# Substitutions in a minibinder against a Bacillota DUF302 protein

The target is a DUF302 domain-containing protein from Bacillota, or possibly one domain of it. The site covers a helix with charged and nonpolar side chains, the loop and strand that follow it, and a few residues from further along the chain. Every structure and effect described here is predicted, and none rests on a binding measurement.

Target sequence: MFDYTVTSQKSFQEAIDSLKEALISIKFGVLWELDVPGKLQEKGVQYKRNFRILEVCNPQKAKEALEADIRVGYFLPCKIVVYVKDDITQIGTIRPTTMIQMFNNTALHSFAHEVEQELIKAIDMAK

Starting binder, 87 residues: GPVAASELAGMPFEELRAAVEEVLATGGVDVEEYISALIDALKELYPDDEYRFPLEVLRDEARNTDDEAELYRILRWIIRGFARVNQ

Folding the sequences together gives this model.
């Protein structure tokens, strides 16, 4: 499966706030955040869908991943997206286990699974 | 009145939580100073380095925020994130 995405009955902003709280509890920081419609509008492109991208990092796990294979840096930091579709808030991420399939490095499989379970945990706490 | 930022050090978590919830409800403090003192107090309670990164990111955001409403949001995120850890 390409992604892990859930629906939430929370509003767009409430889901984002809850996600940030959940990330602290699993030792991830939010390094960067993009308000997609706001940024596109700033550049003269109309786009109205509520859509937020959060780049999140657990530095110990990032260090371990880069030591295992430096090419992991092409995919770090992890991204979680929050958006509204059909008036329903969605929270999702691409699965790390899917991303590492592009590498021929089986040492990453267990690590990718662990990170994936942590991201799923944060998303499930936030929904 | 709310507990002063200088008095947070050494408090157990439930007292820190109560102090922060009072500030969230009533205001009346320098919120950036309160965030910084809270982070220091939490690092003392939870001394392993696993929390250092998210707390330092939030400290930096608080220093760079020009909006008091965002400072209150940051304060709330910190205390509620640690509440989940202590369940």

The binder faces the site with helices 3 and 4. Each variant is made from the current lead, initially the starting binder, and compared with it.

## R73->Y

The R73->Y variant shows greatly reduced predicted binding. Binder R73, in helix 4, only grazes target D17. With tyrosine there, the model cannot place the binder reliably, so there are no contacts to explain the loss. The starting binder stays the lead.

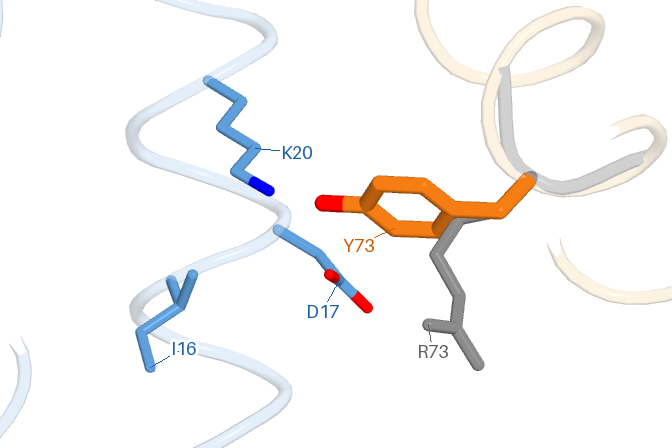
R73->Y, overlaid on the earlier design's pose near target I16, D17 and K20, with the old side chain gray, the new one orange and target residues blue. Here and below, any dashes link polar atoms that lie close in one sampled model; only those that persist from model to model count as bonds in the text.

## V57->N

The complex with the V57->N variant is predicted to be much tighter than with the current lead. In helix 3, valine hardly reaches target V30 and L31, whereas asparagine hydrogen-bonds to the V30 backbone. A short amide suits exposed strand backbone, which probably explains the gain. Binder W77 also picks up a hydrogen bond to target D17. This variant becomes the lead.

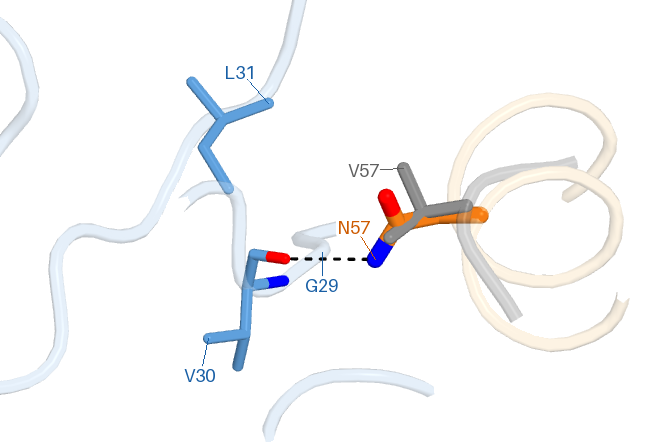
V57->N beside target G29, V30 and L31.

## F53->L/R73->Q

Against the current lead, F53->L/R73->Q is expected to bind far more weakly. Binder F53, in helix 3, rests on target G29, L31, C57 and P59, while R73 skims target Q13 and D17. The variant yields no dependable pose. Leucine may be too small for that patch, but the two effects cannot be separated, and neither substitution is kept.

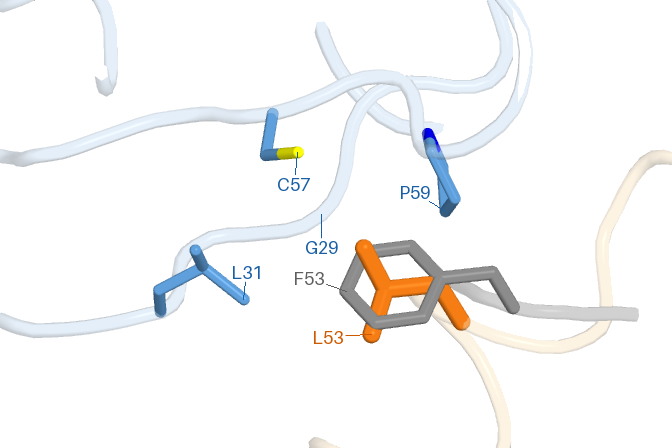
F53->L with target G29, L31, C57 and P59.

## F53->W

F53->W is predicted to enhance affinity. Tryptophan lies against the same target residues as phenylalanine, and its larger ring plausibly covers this nonpolar patch more fully. Binder R76 and R84 also gain salt bridges to target E21, which may contribute. W53 joins N57 in the lead.

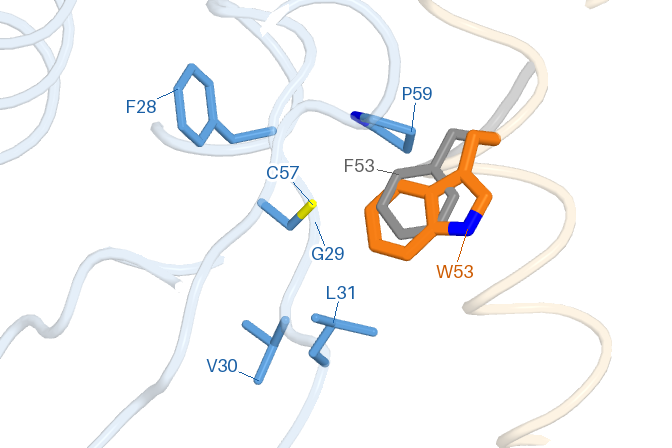
F53->W among target F28, G29, V30, L31, C57 and P59.

## L58->N/F82->L

The L58->N/F82->L variant shows a large drop in modelled binding. Binder L58 in helix 3 and F82 in helix 4 both press on target I24. L82 keeps that contact, but polar N58 nearly loses it. Salt bridges from binder D48 to target K27 and binder R84 to target E21 also disappear. Thinner nonpolar cover for I24 is a likely cause, and the pair is dropped.

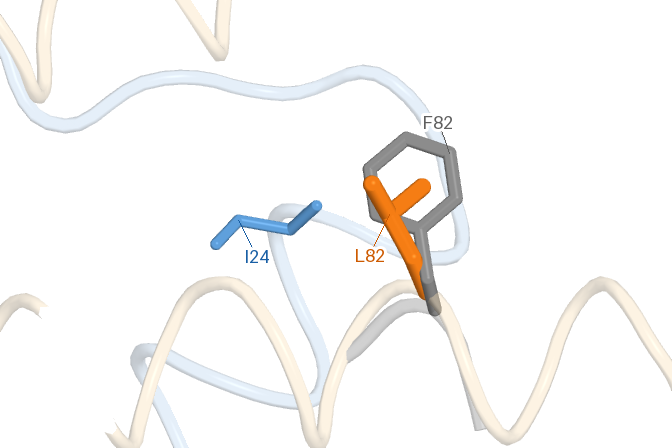
F82->L next to target I24.

## N57->E/R76->Y

The complex with N57->E/R76->Y is computed to be much weaker than the current lead's. Glutamate cannot donate a hydrogen bond as asparagine does, and the link to the target's V30 backbone is lost. In helix 4, tyrosine gives up R76's salt bridges to target D17 and E21, scarcely touching E21. Either loss could matter, despite a new bridge from binder R80 to E21. The lead is unchanged.

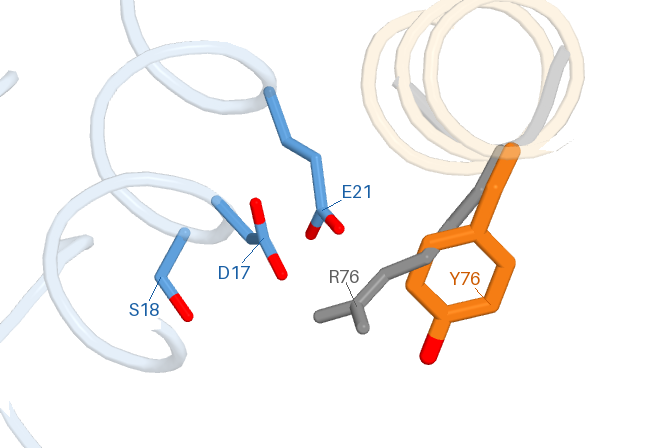
R76->Y near target D17, S18 and E21.

## W77->R

Compared with the current lead, W77->R is predicted to bind more weakly. Binder W77, in helix 4, lies across target D17, K20 and E21 and hydrogen-bonds to D17. Arginine contacts K20, E21 and I24, but loses that bond and brings positive charge close to K20. Binder R76 loses its bridges to D17 and E21, while R80 gains one to E21. Repulsion and the missing ring may both contribute. W77 stays.

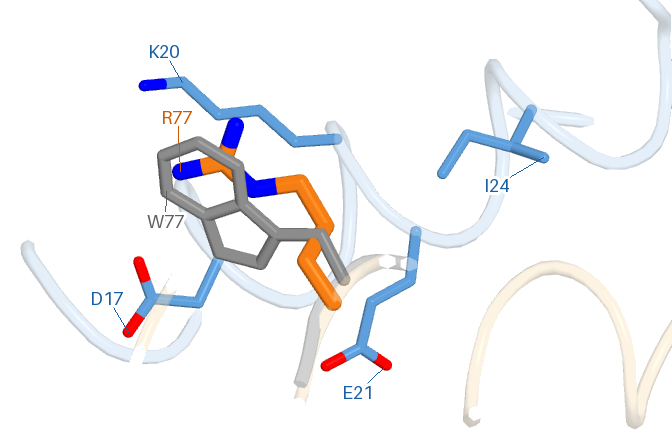
W77->R with target D17, K20, E21 and I24.

## E50->Q

E50->Q is roughly affinity-neutral in the prediction. Binder E50, in helix 3, leans on target K27, forms a salt bridge with it and hydrogen-bonds to target N58. Glutamine keeps everything except the salt bridge, suggesting that this charge pair adds little. The lead keeps E50.

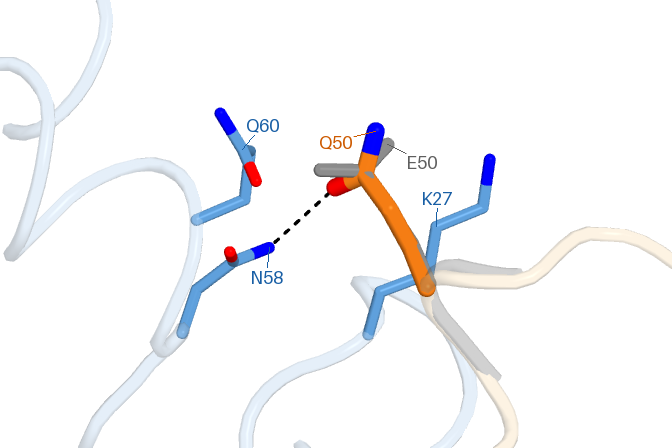
E50->Q beside target K27, N58 and Q60.

## W77->T/V85->S

The W77->T/V85->S variant shows sharply reduced predicted binding. Threonine reaches only target K20, abandoning D17 and E21. Near the end of helix 4, serine touches target S25 as valine does. Losing the broad ring is the more visible change, although the serine's share is unknown. Neither is carried forward.

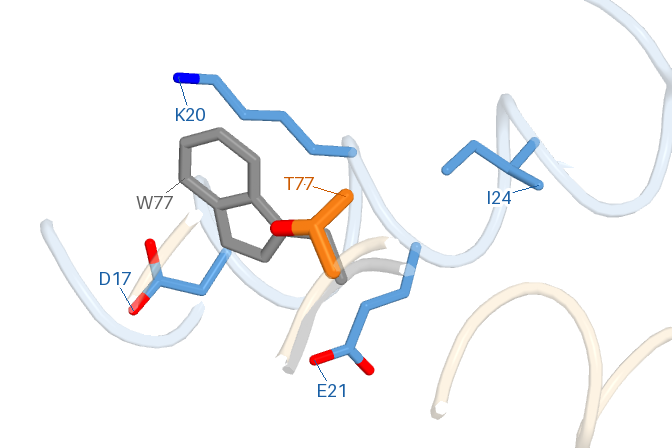
W77->T facing target D17, K20, E21 and I24.

## L58->Y/F82->S

The complex with L58->Y/F82->S is expected to be far weaker than the current lead's. Tyrosine still meets target I24, but the small serine hardly does. Binder Y51 also leaves target K27, and binder R76 loses its bridge to target E21. This again suggests that I24 needs nonpolar cover, without isolating either position. The lead stands.

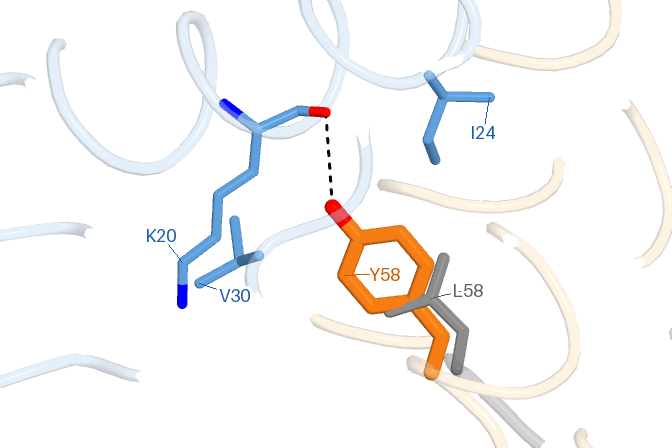
L58->Y near target K20, I24 and V30.

## E50->A

E50->A and the current lead are predicted to bind about equally. Alanine still touches target K27 but makes neither the salt bridge nor the hydrogen bond to target N58. Both appear dispensable, perhaps because water competes well for such polar groups. The substitution is not adopted.

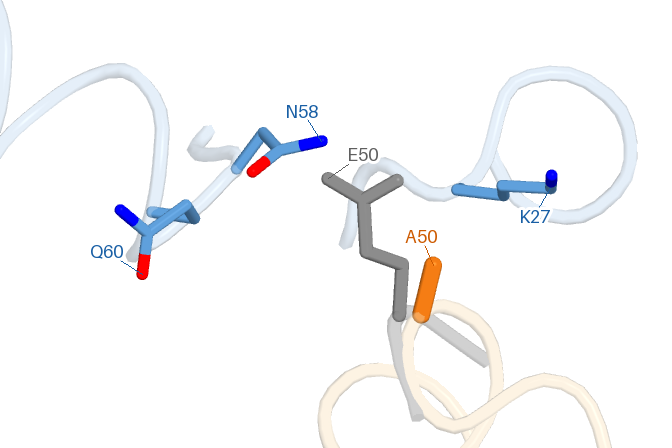
E50->A with target K27, N58 and Q60.

## R80->Y

R80->Y is predicted to reduce affinity. Both side chains sit against target E21 from helix 4, so the contacts do not explain the drop. Arginine's charge may suit this acidic neighbourhood even without a direct salt bridge. R80 is retained.

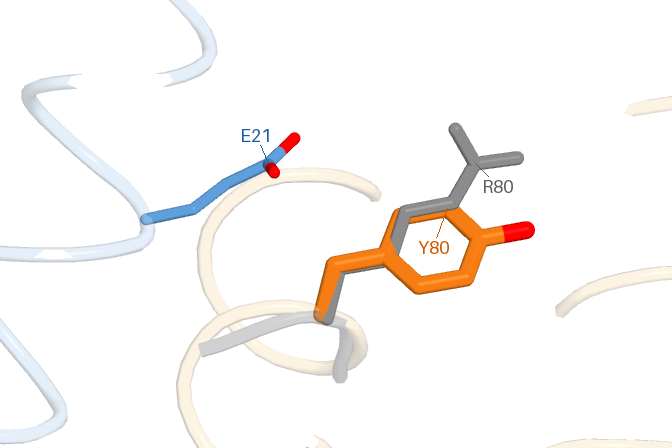
R80->Y next to target E21.

## R73->K/R84->L

The R73->K/R84->L variant shows improved predicted binding. Lysine forms a salt bridge with target D17, which arginine only brushes. Further along helix 4, leucine gives up R84's bridge to target E21 but nestles against E21, A22, S25 and M125. A nonpolar side chain plausibly suits the alanine and methionine there. The gain belongs to the pair, and both substitutions enter the lead.

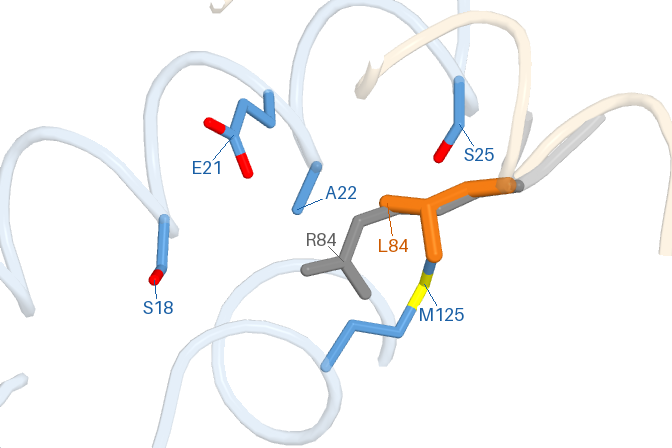
R84->L among target S18, E21, A22, S25 and M125.

## K73->Y

The complex with K73->Y is modelled as weaker than the current lead's. Tyrosine replaces the salt bridge to target D17 with packing and hydrogen bonds to D17 and K20. Binder W77 gains contacts, but binder L58 leaves target I24 and binder R76 loses its bridges to target E14 and E21. Tyrosine has now fared poorly here in two backgrounds, suggesting that this acidic stretch prefers a flexible, positive side chain. K73 stays.

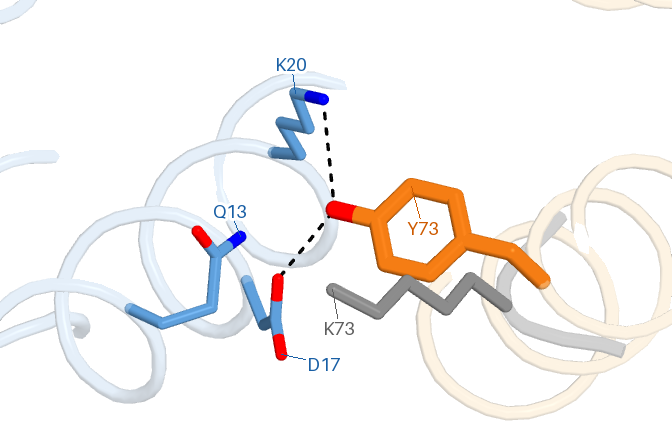
K73->Y near target Q13, D17 and K20.

## P54->L

Set against the current lead, P54->L is expected to bind about the same. Binder P54, in helix 3, sits on the target loop at K27 and F28, whereas leucine contacts target I24. Binder W53 slips off target C57, binder L84 leaves target A22, and binder E61 nears the like-charged target E33. The new nonpolar contact may offset these changes. The lead keeps proline.

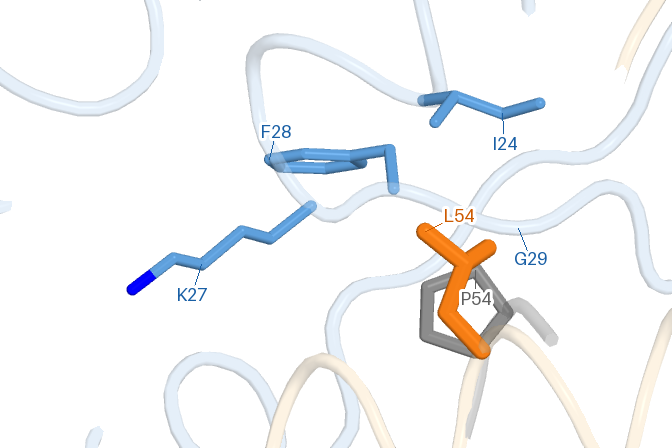
P54->L with target I24, K27, F28 and G29.

## P54->E

P54->E is strongly affinity-reducing in the prediction. Glutamate trades proline's packing for a hydrogen bond to the target's G29 backbone. Binder N57 loses its bond to target V30, and binder W53 loses target C57. A charge seems poorly suited to this largely nonpolar spot, and the variant is set aside.

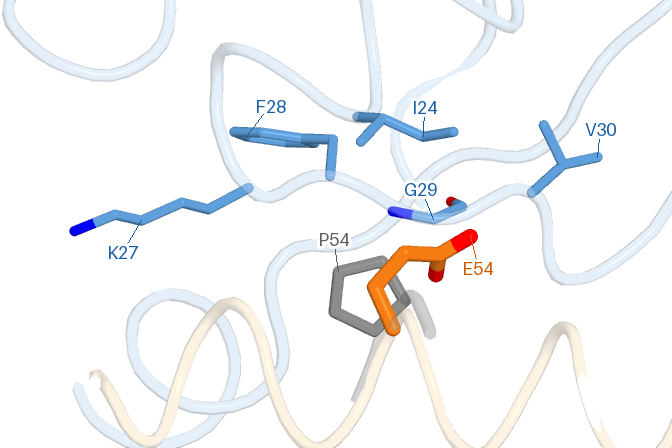
P54->E beside target I24, K27, F28, G29 and V30.

## P54->F

The P54->F variant shows much lower computed binding. The ring contacts target I24, F28 and G29, but binder L58 loses I24, W53 loses target C57, and R76 loses its bridge to target E14. Since leucine is tolerated, the rigid, bulky ring may be displacing its neighbours. Proline remains.

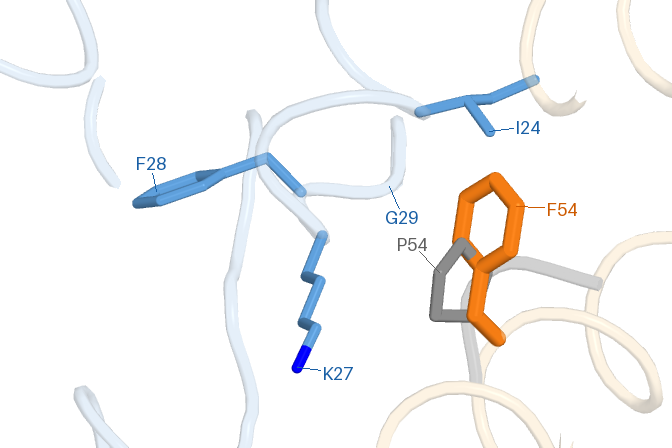
P54->F among target I24, K27, F28 and G29.

## P54->V/W77->R

The complex with P54->V/W77->R is predicted to be about as tight as the current lead's. Valine keeps proline's contacts with target K27 and F28 and adds I24. Arginine again loses the bond to target D17 and sits near K20. Binder R76 loses bridges to target E14 and E21, while binder R80 gains one to E21. Valine may be compensating, since W77->R alone is unfavorable in an earlier lead, but valine is not tested alone. The lead does not change.

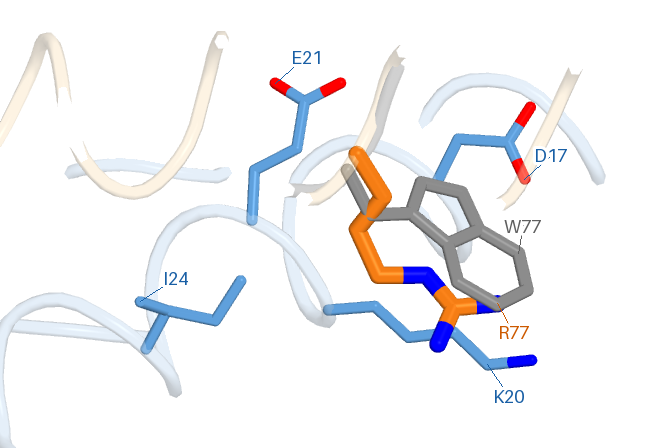
W77->R near target D17, K20, E21 and I24.

## The final design

The best design carries F53->W/V57->N/R73->K/R84->L. It has a confidently modelled interface and is predicted to bind far better than the starting binder.

Final sequence: GPVAASELAGMPFEELRAAVEEVLATGGVDVEEYISALIDALKELYPDDEYRWPLENLRDEARNTDDEAELYKILRWIIRGFALVNQ

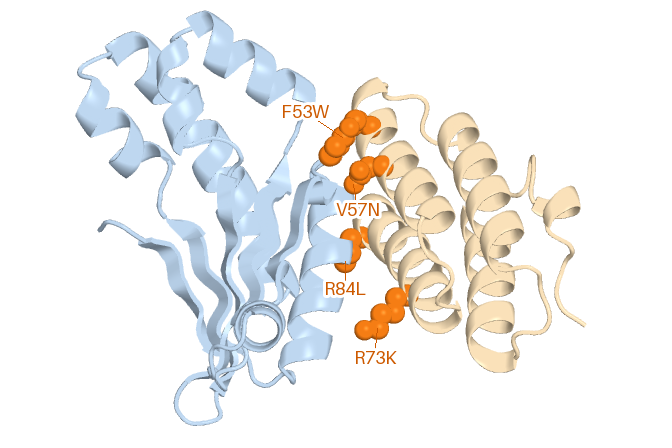
The final complex, with the target pale blue, the binder pale orange and the side chains that differ from the start as orange spheres.

## What the target wants from a binder

On helix 3, the predictions favor a large aromatic at binder position 53, over target G29, L31, C57 and P59, and asparagine at 57 to bond with the target's V30 backbone. Position 54 suits proline or an aliphatic side chain, while glutamate and phenylalanine are best avoided. Position 50 tolerates losing its polar contacts. Binder L58 and F82 are worth keeping around target I24, though the evidence comes only from paired substitutions.

On helix 4, the predictions favor positive side chains at 73, 76 and 80, facing target E14, D17 and E21. Tyrosine fares poorly at each, at 76 as part of a pair. Position 77 prefers tryptophan, with a small residue or a positive charge beside target K20 carrying risk. Leucine at 84, against target A22 and M125, is favored in combination with lysine at 73.